A protein surface that mixes greasy side chains with charged ones poses two chemical problems at once. A binder must cover the nonpolar groups closely enough to exclude water, and it must offer new partners to the polar groups that lose their water in the process. The site considered here, on a Nudix hydrolase domain-containing protein from the flowering plant group Pentapetalae, is such a surface, and the binder is a nanobody of 113 residues. All structures and effects on binding described here come from calculation, not from experiment.

The target sequence is: MACMVSRTGRHLQRYNKGCRLVVGCIPYRYKNGSDGAINNELEVLVISSQKSQGMMFPKGGWELDESVDEAASRESLEEAGVLGNVESQLGKWSFKSKSCGIYREGYMFPLLVTEQLEEWPEKNVRQRIWMTVAEAREVCRHGWMKEALDILVDRLKSQQHKEEEEEALDILVDRLKSQQHKEEEEEALDILVDRLKSQQHKEEEEALDILVDRLKSPQHKEEEEEDGVPPPALN

The starting nanobody is: QVQLQESGGGLVQAGGSLRLSCAASGNGVKLYVMGWYRQAPGKEREFVAAITLSGNTDYADSVKGRFTISRDNAKNTVYLQMNSLKPEDTAVYYCASLDYGYWGQGTQVTVSS

Folding the sequences together gives this model.
């Protein structure tokens, strides 16, 4: 059961050399709910800064009784009502709070959303909305959050590109094995022909028939591509 | 500088429908997130619905399935179609630009029982 009450107070707040430590997440999803095999549109979840201007990503103080991953997950639950997988850190930023002038260090993490709750601690004081990366970049108030978003987008696109390259390589390997299988069938045919001429084996003749049928498959019969011969006219 | 002007409010019987409009005017500013809030007498202003430039929406639980937010980006206009209205929906409805913090003057919606 997710906790339905936000933490308050700062008695467990972490500091480093006088700077308050803040942890936040960029909650994200792919539009189709998958890795984007059909439509890979990245969306991120932004929240209002209460009833003031501007939109932002979930963030809050990092407390002594939790790991940084736990803090990232907790702030996303409390402020945005989402649960998911916290991923590798996007970076660290130092900044001075505009409202009170206190120095802070912020750590930002991707959070791949796996569950969106209908009831959460700050539902009544914050609005949340999914938007495209382009929209989120334009509405975020803080430059360092825009930087974190850019890093996330670059990381996710690099991961997707690598996965697409691996999939394309797997397809090419499968095609090469099919072509190599044809070459092995040709070699087997030559061997079986030689054996038939030197000795007669009934099973080797059956294997030859199978290989010859495969070499004459529709792939060889459907497309004839010859130098200087135009394809048939089609209506 | 952006001005938001609501229209379409009025008196309606319970179970009825109304369509609110919010026209945005002003130079050169894209309004990425537009929304509707409402405030009943003696209560705090509460969220009703929001819509992004690309069409993503969010709704308060109390209005899901009854209200529909939409926008016409060419006209810089946001709409709230309110169906199956209840007396509890009586309030002043405000259009807002959530990204810039602009608010309209409000339009009264009254639902009689």
């Amino acid at each position: 059961m997710a906790c339905m009450v936000s933490r308050t107070g700062r008695h467990l707040q972490r500091y480093n050399k006088g700077c308050r430590l803040v942890v936040g997440c960029i909650p994200y999803r792919y539009k189709n709910g998958s890795d984007g095999a059909i439509n890979n549109e990245l969306e991120v979840l932004v929240i209002s800064s209460q009833k003031s201007q501007g939109m932002m990503f979930p963030k809050g103080g990092w407390e002594l009784d939790e790991s940084v991953d736990e803090a990232a997950s907790r702030e996303s639950l409390e402020e945005a009502g989402v649960l998911g997988n916290v991923e590798s850190q996007l970076g660290k930023w130092s900044f001075k709070s505009k409202s009170c002038g206190i120095y802070r260090e912020g750590y930002m993490f991707p959070l791949l959303v796996t569950e969106q709750l209908e009831e959460w601690p700050e539902k009544n004081v914050r609005q949340r909305i999914w938007m495209t990366v382009a929209e989120a970049r334009e509405v975020c108030r803080h430059g360092w959050m825009k930087e974190a978003l850019d890093i996330l987008v670059d990381r996710l696109k690099s991961q997707q590109h690598k996965e697409e390259e691996e999939e394309a390589l797997d397809i090419l390997v499968d095609r090469l094995k099919s072509q190599q299988h044809k070459e092995e069938e040709e070699e087997a045919l030559d061997i079986l022909v030689d054996r038939l001429k030197s000795q007669q084996h009934k099973e080797e003749e059956e294997a030859l028939d199978i290989l010859v049928d495969r070499l004459k498959s529709p792939q060889h019969k459907e497309e004839e591509e010859e130098d200087g011969v135009p394809p048939p006219a089609l209506n | 500088q952006v001005q938001l002007q609501e229209s379409g409010g009025g008196l309606v019987q319970a179970g009825g429908s109304l369509r609110l409009s919010c026209a945005a005017s002003g130079n050169g500013v894209k309004l990425y997130v537009m929304g509707w809030y409402r405030q009943a007498p003696g209560k705090e202003r509460e969220f009703v619905a929001a819509i992004t430039l690309s069409g993503n929406t969010d709704y308060a639980d109390s209005v899901k399935g009854r209200f529909t937010i939409s926008r016409d980006n060419a006209k810089n206009t946001v709409y709230l179609q309110m169906n199956s209205l209840k007396p509890e929906d009586t309030a002043v409805y405000y259009c807002a630009s959530l990204d810039y913090g602009y608010w309209g003057q409000g339009t009264q919606v009254t639902v009689s029982s």

Residues are numbered sequentially along each chain, not by an antibody scheme. In the starting model, the nanobody's V33, F47, T52 and L98 lie along a target strand that carries Q127, I129 and M131. Its Y32 rests against E135, E138 and V139 on a target helix, and its L53 and S54 hydrogen-bond to E135. The nanobody's N56 bonds to the target's E43 and W130, while its framework residues D61 and K64 form salt bridges with the target's K123 and E118, respectively.

The first variant combines L31V in CDR1, T52V in CDR2 and L98W in CDR3, and it is a better predicted binder than the start. Position 31 has no lasting contact with either side chain. At 52, valine trades the threonine hydroxyl for a methyl, keeps the target's I129 and M131, and adds E135. At 98, leucine meets only the target's Q127, whereas the broad indole also covers M55 and I129. Better burial of nonpolar surface is a plausible cause, though no single swap can take the credit. All three pass into the running best.

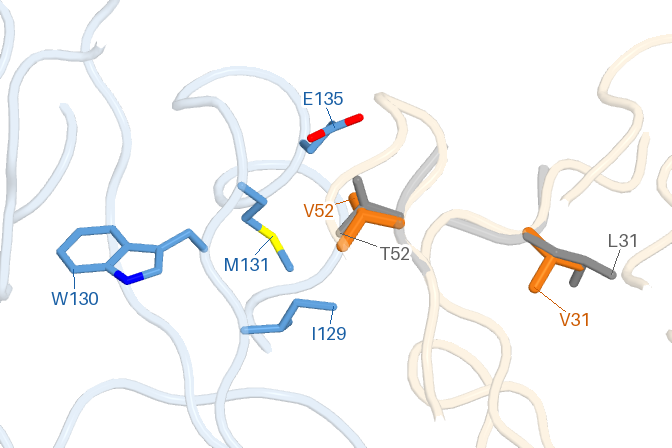
T52V and L31V are shown with the target's I129, W130, M131 and E135, with old side chains in gray, new ones in orange and target residues in blue. Dashes in these pictures mark polar contacts in a single prediction; the text follows the consensus of the predictions, so the two can differ.

D58Y, in CDR2, is strongly disfavored by the calculation. The aspartate only grazes the target's R128 and I129, and with tyrosine in its place the nanobody cannot be positioned reliably. The ring may be too bulky, or the negative charge near R128 may matter more than so light a contact suggests.

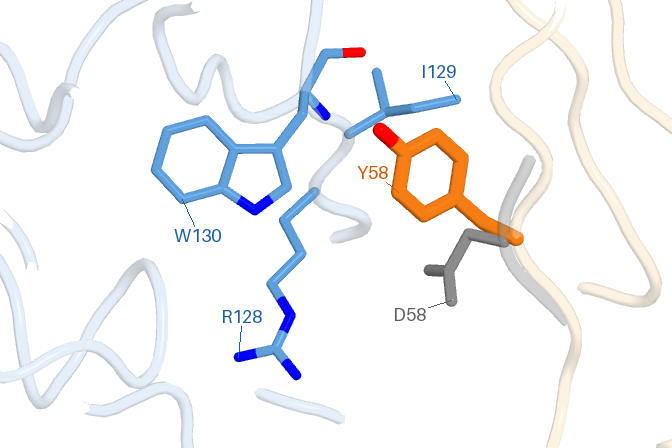
D58Y, laid onto the earlier design's pose, appears beside the target's R128, I129 and W130.

V33I, in CDR1, gives a better predicted binder. Valine just reaches the target's M131, while isoleucine, longer by one carbon, settles against both M131 and M55. The nanobody's V52 loses its contact with E135, evidently an affordable loss. The added carbon probably fills a small gap beside the methionines, whose flexible nonpolar chains suit an aliphatic partner. I33 joins the running best.

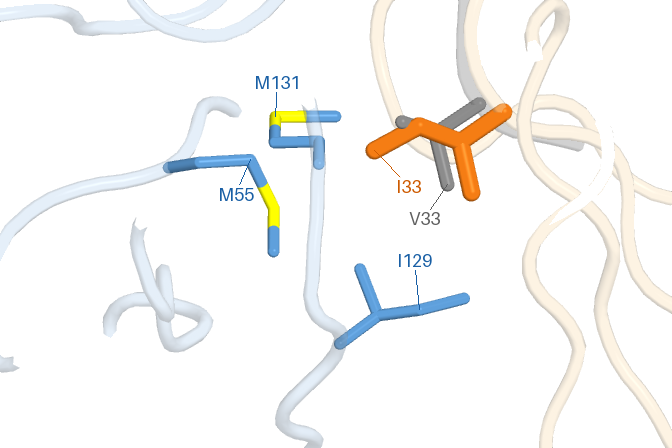
V33I is drawn with the target's M55, I129 and M131.

With D58F, the predicted binding is far poorer. The light contact of aspartate with the target's R128 and I129 again gives way to a model with no dependable placement. Since phenylalanine lacks the hydroxyl of tyrosine, the trouble more likely lies in what the two swaps share, a large ring and the loss of a carboxylate.

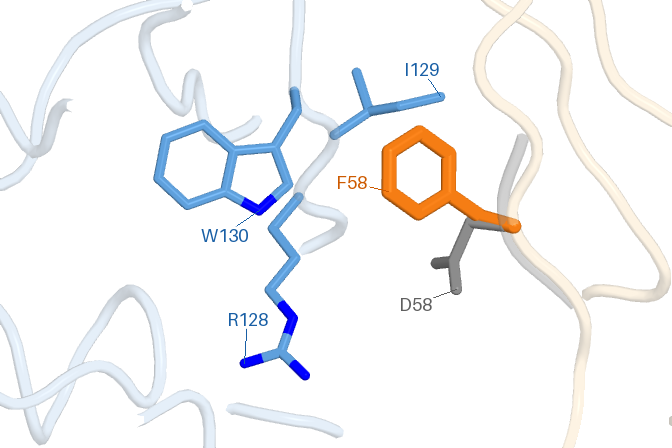
D58F is laid onto the earlier design's pose, next to the target's R128, I129 and W130.

The calculation disfavors a variant carrying Y32G and I33V in CDR1 with L53A in CDR2. Glycine gives up the tyrosine's hold on the target's E135, E138 and V139, leaving only a brush with V139. Valine withdraws from M55 and scarcely meets M131 or V139. Alanine at 53 makes a backbone hydrogen bond to E135, which leucine had been only skimming, and V52 regains that glutamate. These gains apparently cannot repay the surface lost in CDR1, and the result agrees with the earlier preference for isoleucine at 33.

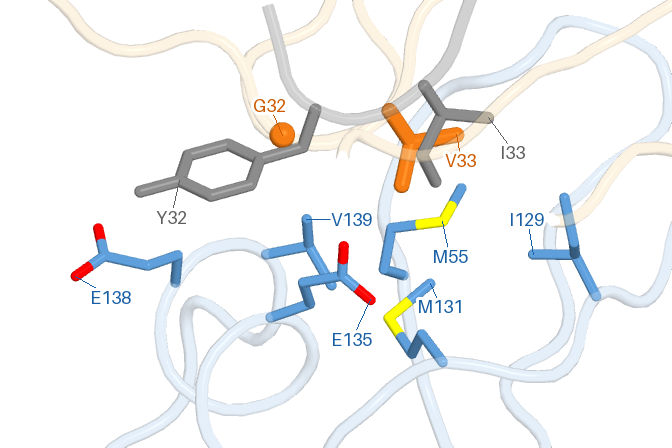
I33V and Y32G are shown among the target's M55, I129, M131, E135, E138 and V139.

W98Q, in CDR3, yields a poorer predicted binder. Tryptophan spans the target's M55, Q127 and I129, but glutamine finds no stable partner, and the return of the contact between V52 and E135 does not compensate. This swap isolates position 98 and suggests that a broad, mostly nonpolar face serves there better than a flexible amide.

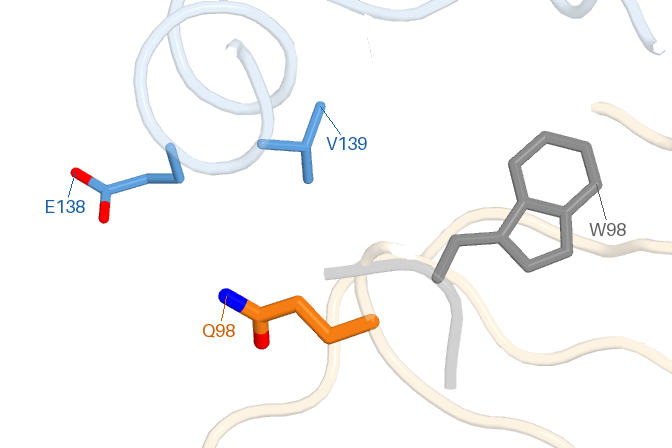
W98Q is shown with the old binder laid onto the new pose, along with the target's E138 and V139.

Y32F in CDR1, together with L53F and N56Y in CDR2, is heavily disfavored by the calculation. No trustworthy pose emerges, so the new side chains have no contacts to read. Position 32 loses its hydroxyl near the helix glutamates, and position 53 gains bulk beside E135. Position 56 loses the amide that bonds to the target's E43 and the backbone of W130. That is the most specific interaction removed, but the blame cannot be divided.

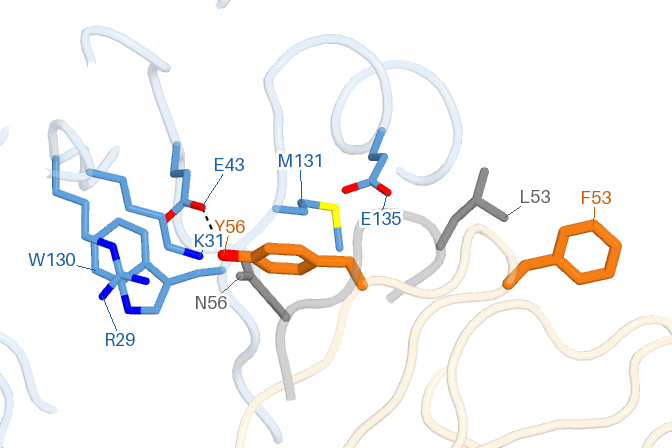
N56Y and L53F appear with the target's R29, K31, E43, W130, M131 and E135.

G101W, in CDR3, leaves predicted binding essentially unchanged. Glycine only brushes the target's Q53, whereas tryptophan lies against K51, S52 and Q53. Covering these polar residues may return little for the water displaced, so a larger contact area need not be a better one. The running best keeps glycine.

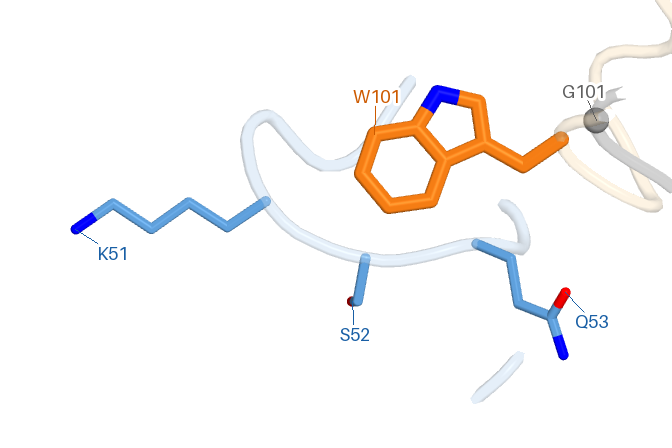
G101W is drawn beside the target's K51, S52 and Q53.

The calculation is about indifferent to V29E, in CDR1. Neither valine nor glutamate makes a lasting contact with the target, so the new charge presumably stays in water. This swap is not carried forward.

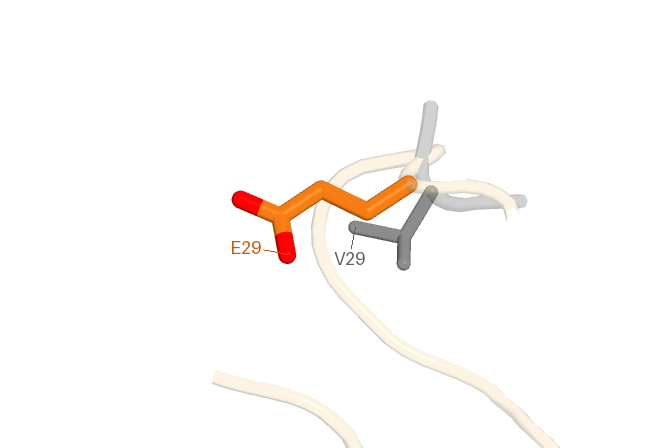
V29E is shown alone, with no target residue near enough to draw.

I33F, in CDR1, makes a far poorer predicted binder. The ring keeps the target's M55 and M131 and adds I129, and the nanobody's V52 and L53 both engage E135. However, N56 no longer lies against W130, and W98 loses I129. The ring seems to win its place at its neighbors' expense. With valine apparently too short and phenylalanine too large, position 33 looks like a space of closely defined size.

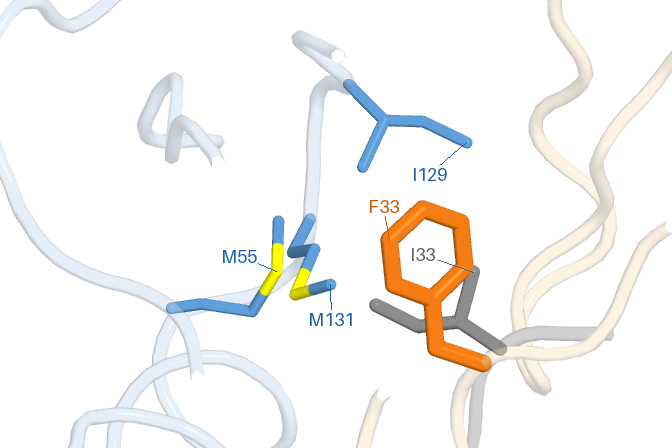
I33F is shown against the target's M55, I129 and M131.

N56S, in CDR2, is sharply disfavored by the calculation. Asparagine hydrogen-bonds to the target's E43 and to the backbone of W130, and it also rests against that tryptophan. Serine makes only glancing contact with E43, I129 and W130. New contacts of I33 with I129 and of V52 with E135 do not rescue it. Polarity alone is evidently not enough: the reach and geometry of the amide seem necessary to bridge these target groups.

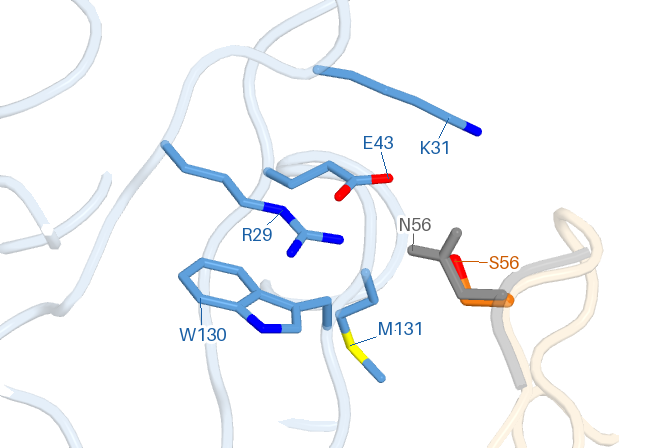
N56S appears with the target's R29, K31, E43, W130 and M131.

A variant with Y32W, N56F and W98S, one swap in each CDR, is a much poorer predicted binder. Its placement on the target is too uncertain to interpret. It enlarges the ring facing the helix, replaces the bonding amide at 56 with a hydrocarbon, and removes the indole over the target's M55, Q127 and I129. The last two swaps fit the single-swap losses at those positions, so little can be concluded about tryptophan at 32.

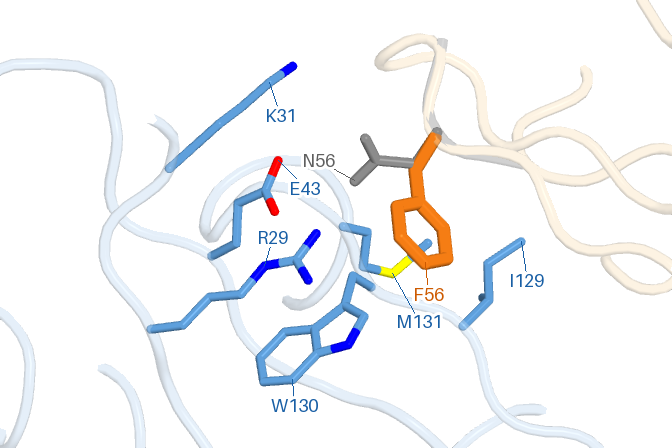
N56F is laid onto the earlier design's pose, with the target's R29, K31, E43, I129, W130 and M131.

Y32K, in CDR1, is also strongly disfavored by the calculation. Lysine might seem a natural match for the target's E135 and E138, but it forms no salt bridge and retains only the contact with E138. The tyrosine's contacts with E135 and V139 disappear, as does a hydrogen bond from the nanobody's framework Y37 to the target's Q127. The helix seems to reward the shape of tyrosine more than an opposite charge.

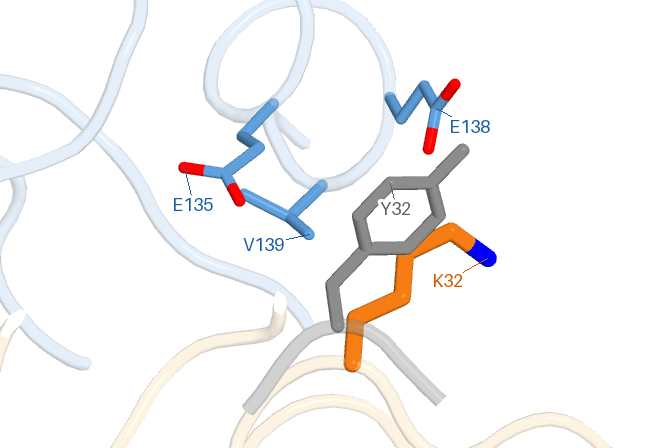
Y32K is drawn with the target's E135, E138 and V139.

Combining V52F and L53K in CDR2 with W98Y in CDR3 gives a poorer predicted binder, and the pose shifts. Phenylalanine keeps the target's I129 and M131 and adds E135, while lysine loses leucine's slight touch on E135. Tyrosine retains the indole's partners and gains a backbone hydrogen bond to Q127. Elsewhere, the nanobody's K30 makes a backbone hydrogen bond with the target's Q53, but I33 trades both methionines for I129 and Y32 loses E135. The nanobody's E44 also approaches the like-charged E119 of the target. These wider changes may outweigh the local gains, though which swap moves the binder is unclear.

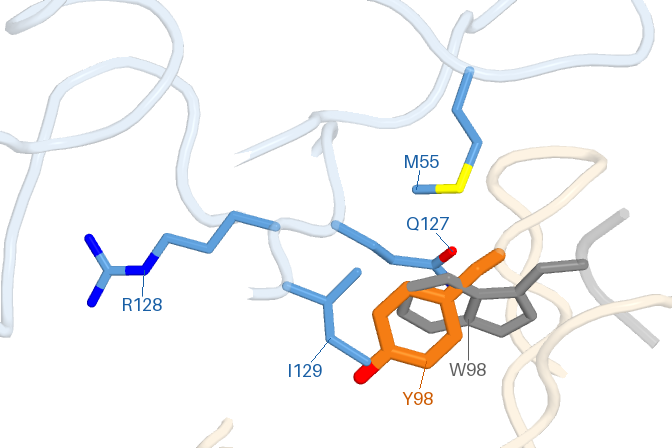
W98Y is shown with the target's M55, Q127, R128 and I129.

The calculation strongly disfavors L53Y in CDR2 combined with D99Y and G101D in CDR3. Tyrosine at 53 skims the target's E135 just as leucine does. Tyrosine at 99 firms up a faint contact with V139, and aspartate at 101 does the same with the target's Q53. The contacts do not explain so large a loss.

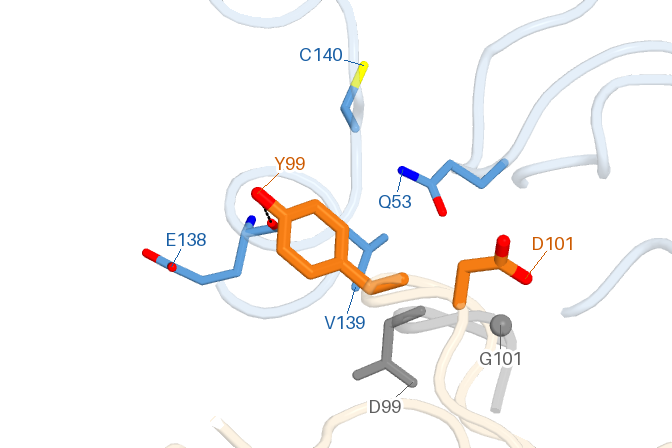
D99Y and G101D appear beside the target's Q53, E138, V139 and C140.

D99E, in CDR3, is favored by the calculation. Aspartate hardly reaches the target's V139, whereas glutamate lies against it, and a hydrogen bond forms between the backbones of residue 99 and the target's G54. The extra methylene preserves the charge and may let the loop settle closer to the target. E99 enters the running best.

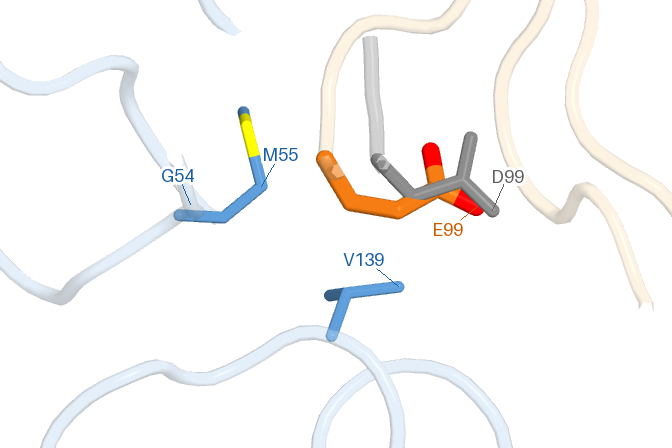
D99E is drawn with the target's G54, M55 and V139.

D58I, in CDR2, produces a poorer predicted binder. Where aspartate only grazes the target's R128 and I129, isoleucine presses against both and against Q127. The nanobody's F47 gains Q127, V52 gains E135, and D61 moves away from the like charge of E118. These apparent benefits do not explain the outcome. All three replacements at 58 remove the carboxylate, which suggests that its charge or polarity is useful, with the bulky rings adding a further penalty.

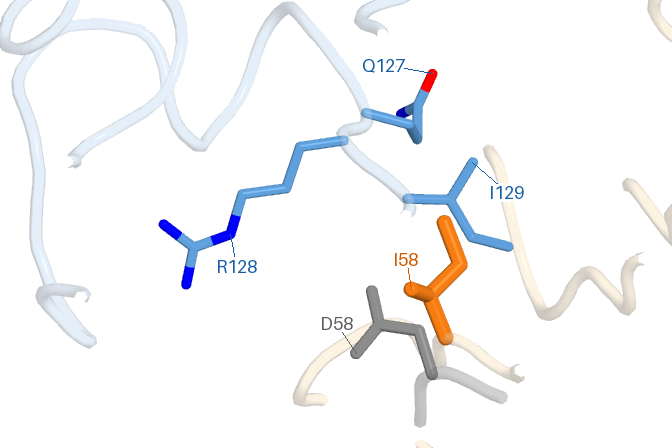
D58I is shown beside the target's Q127, R128 and I129.

The best design overall is the D99E variant, which carries L31V, V33I, T52V, L98W and D99E. It is a far better predicted binder than the start, and its interface is modelled with confidence.

Its sequence is: QVQLQESGGGLVQAGGSLRLSCAASGNGVKVYIMGWYRQAPGKEREFVAAIVLSGNTDYADSVKGRFTISRDNAKNTVYLQMNSLKPEDTAVYYCASWEYGYWGQGTQVTVSS

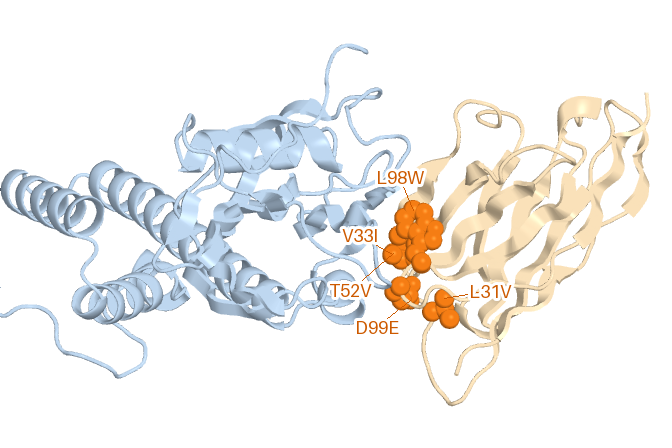
The whole final complex shows the target in pale blue, the binder in pale orange and the side chains that differ from the start as orange spheres.

The predictions favor a binder that covers the target's M55, I129 and M131 with well-sized nonpolar side chains: isoleucine at 33, tryptophan at 98, and valine at 52, although the last is never tested alone. Around this core they favor tyrosine at 32 against the helix, asparagine at 56 bridging E43 and the W130 backbone, aspartate at 58 near R128, and glutamate at 99 beside V139 and G54. The nanobody's Y37, S54 and Y100 supply further hydrogen bonds, and D61 and K64 supply salt bridges, though none of these is varied.

The calculations argue against aromatic rings at 33 and 58, lysine at 32, glutamine at 98 and every tested replacement of N56. Charge at 29 and bulk at 101 bring no predicted gain. At this site, the predictions reward small improvements in fit that leave the neighboring interactions largely intact, and added contact alone is a poor guide.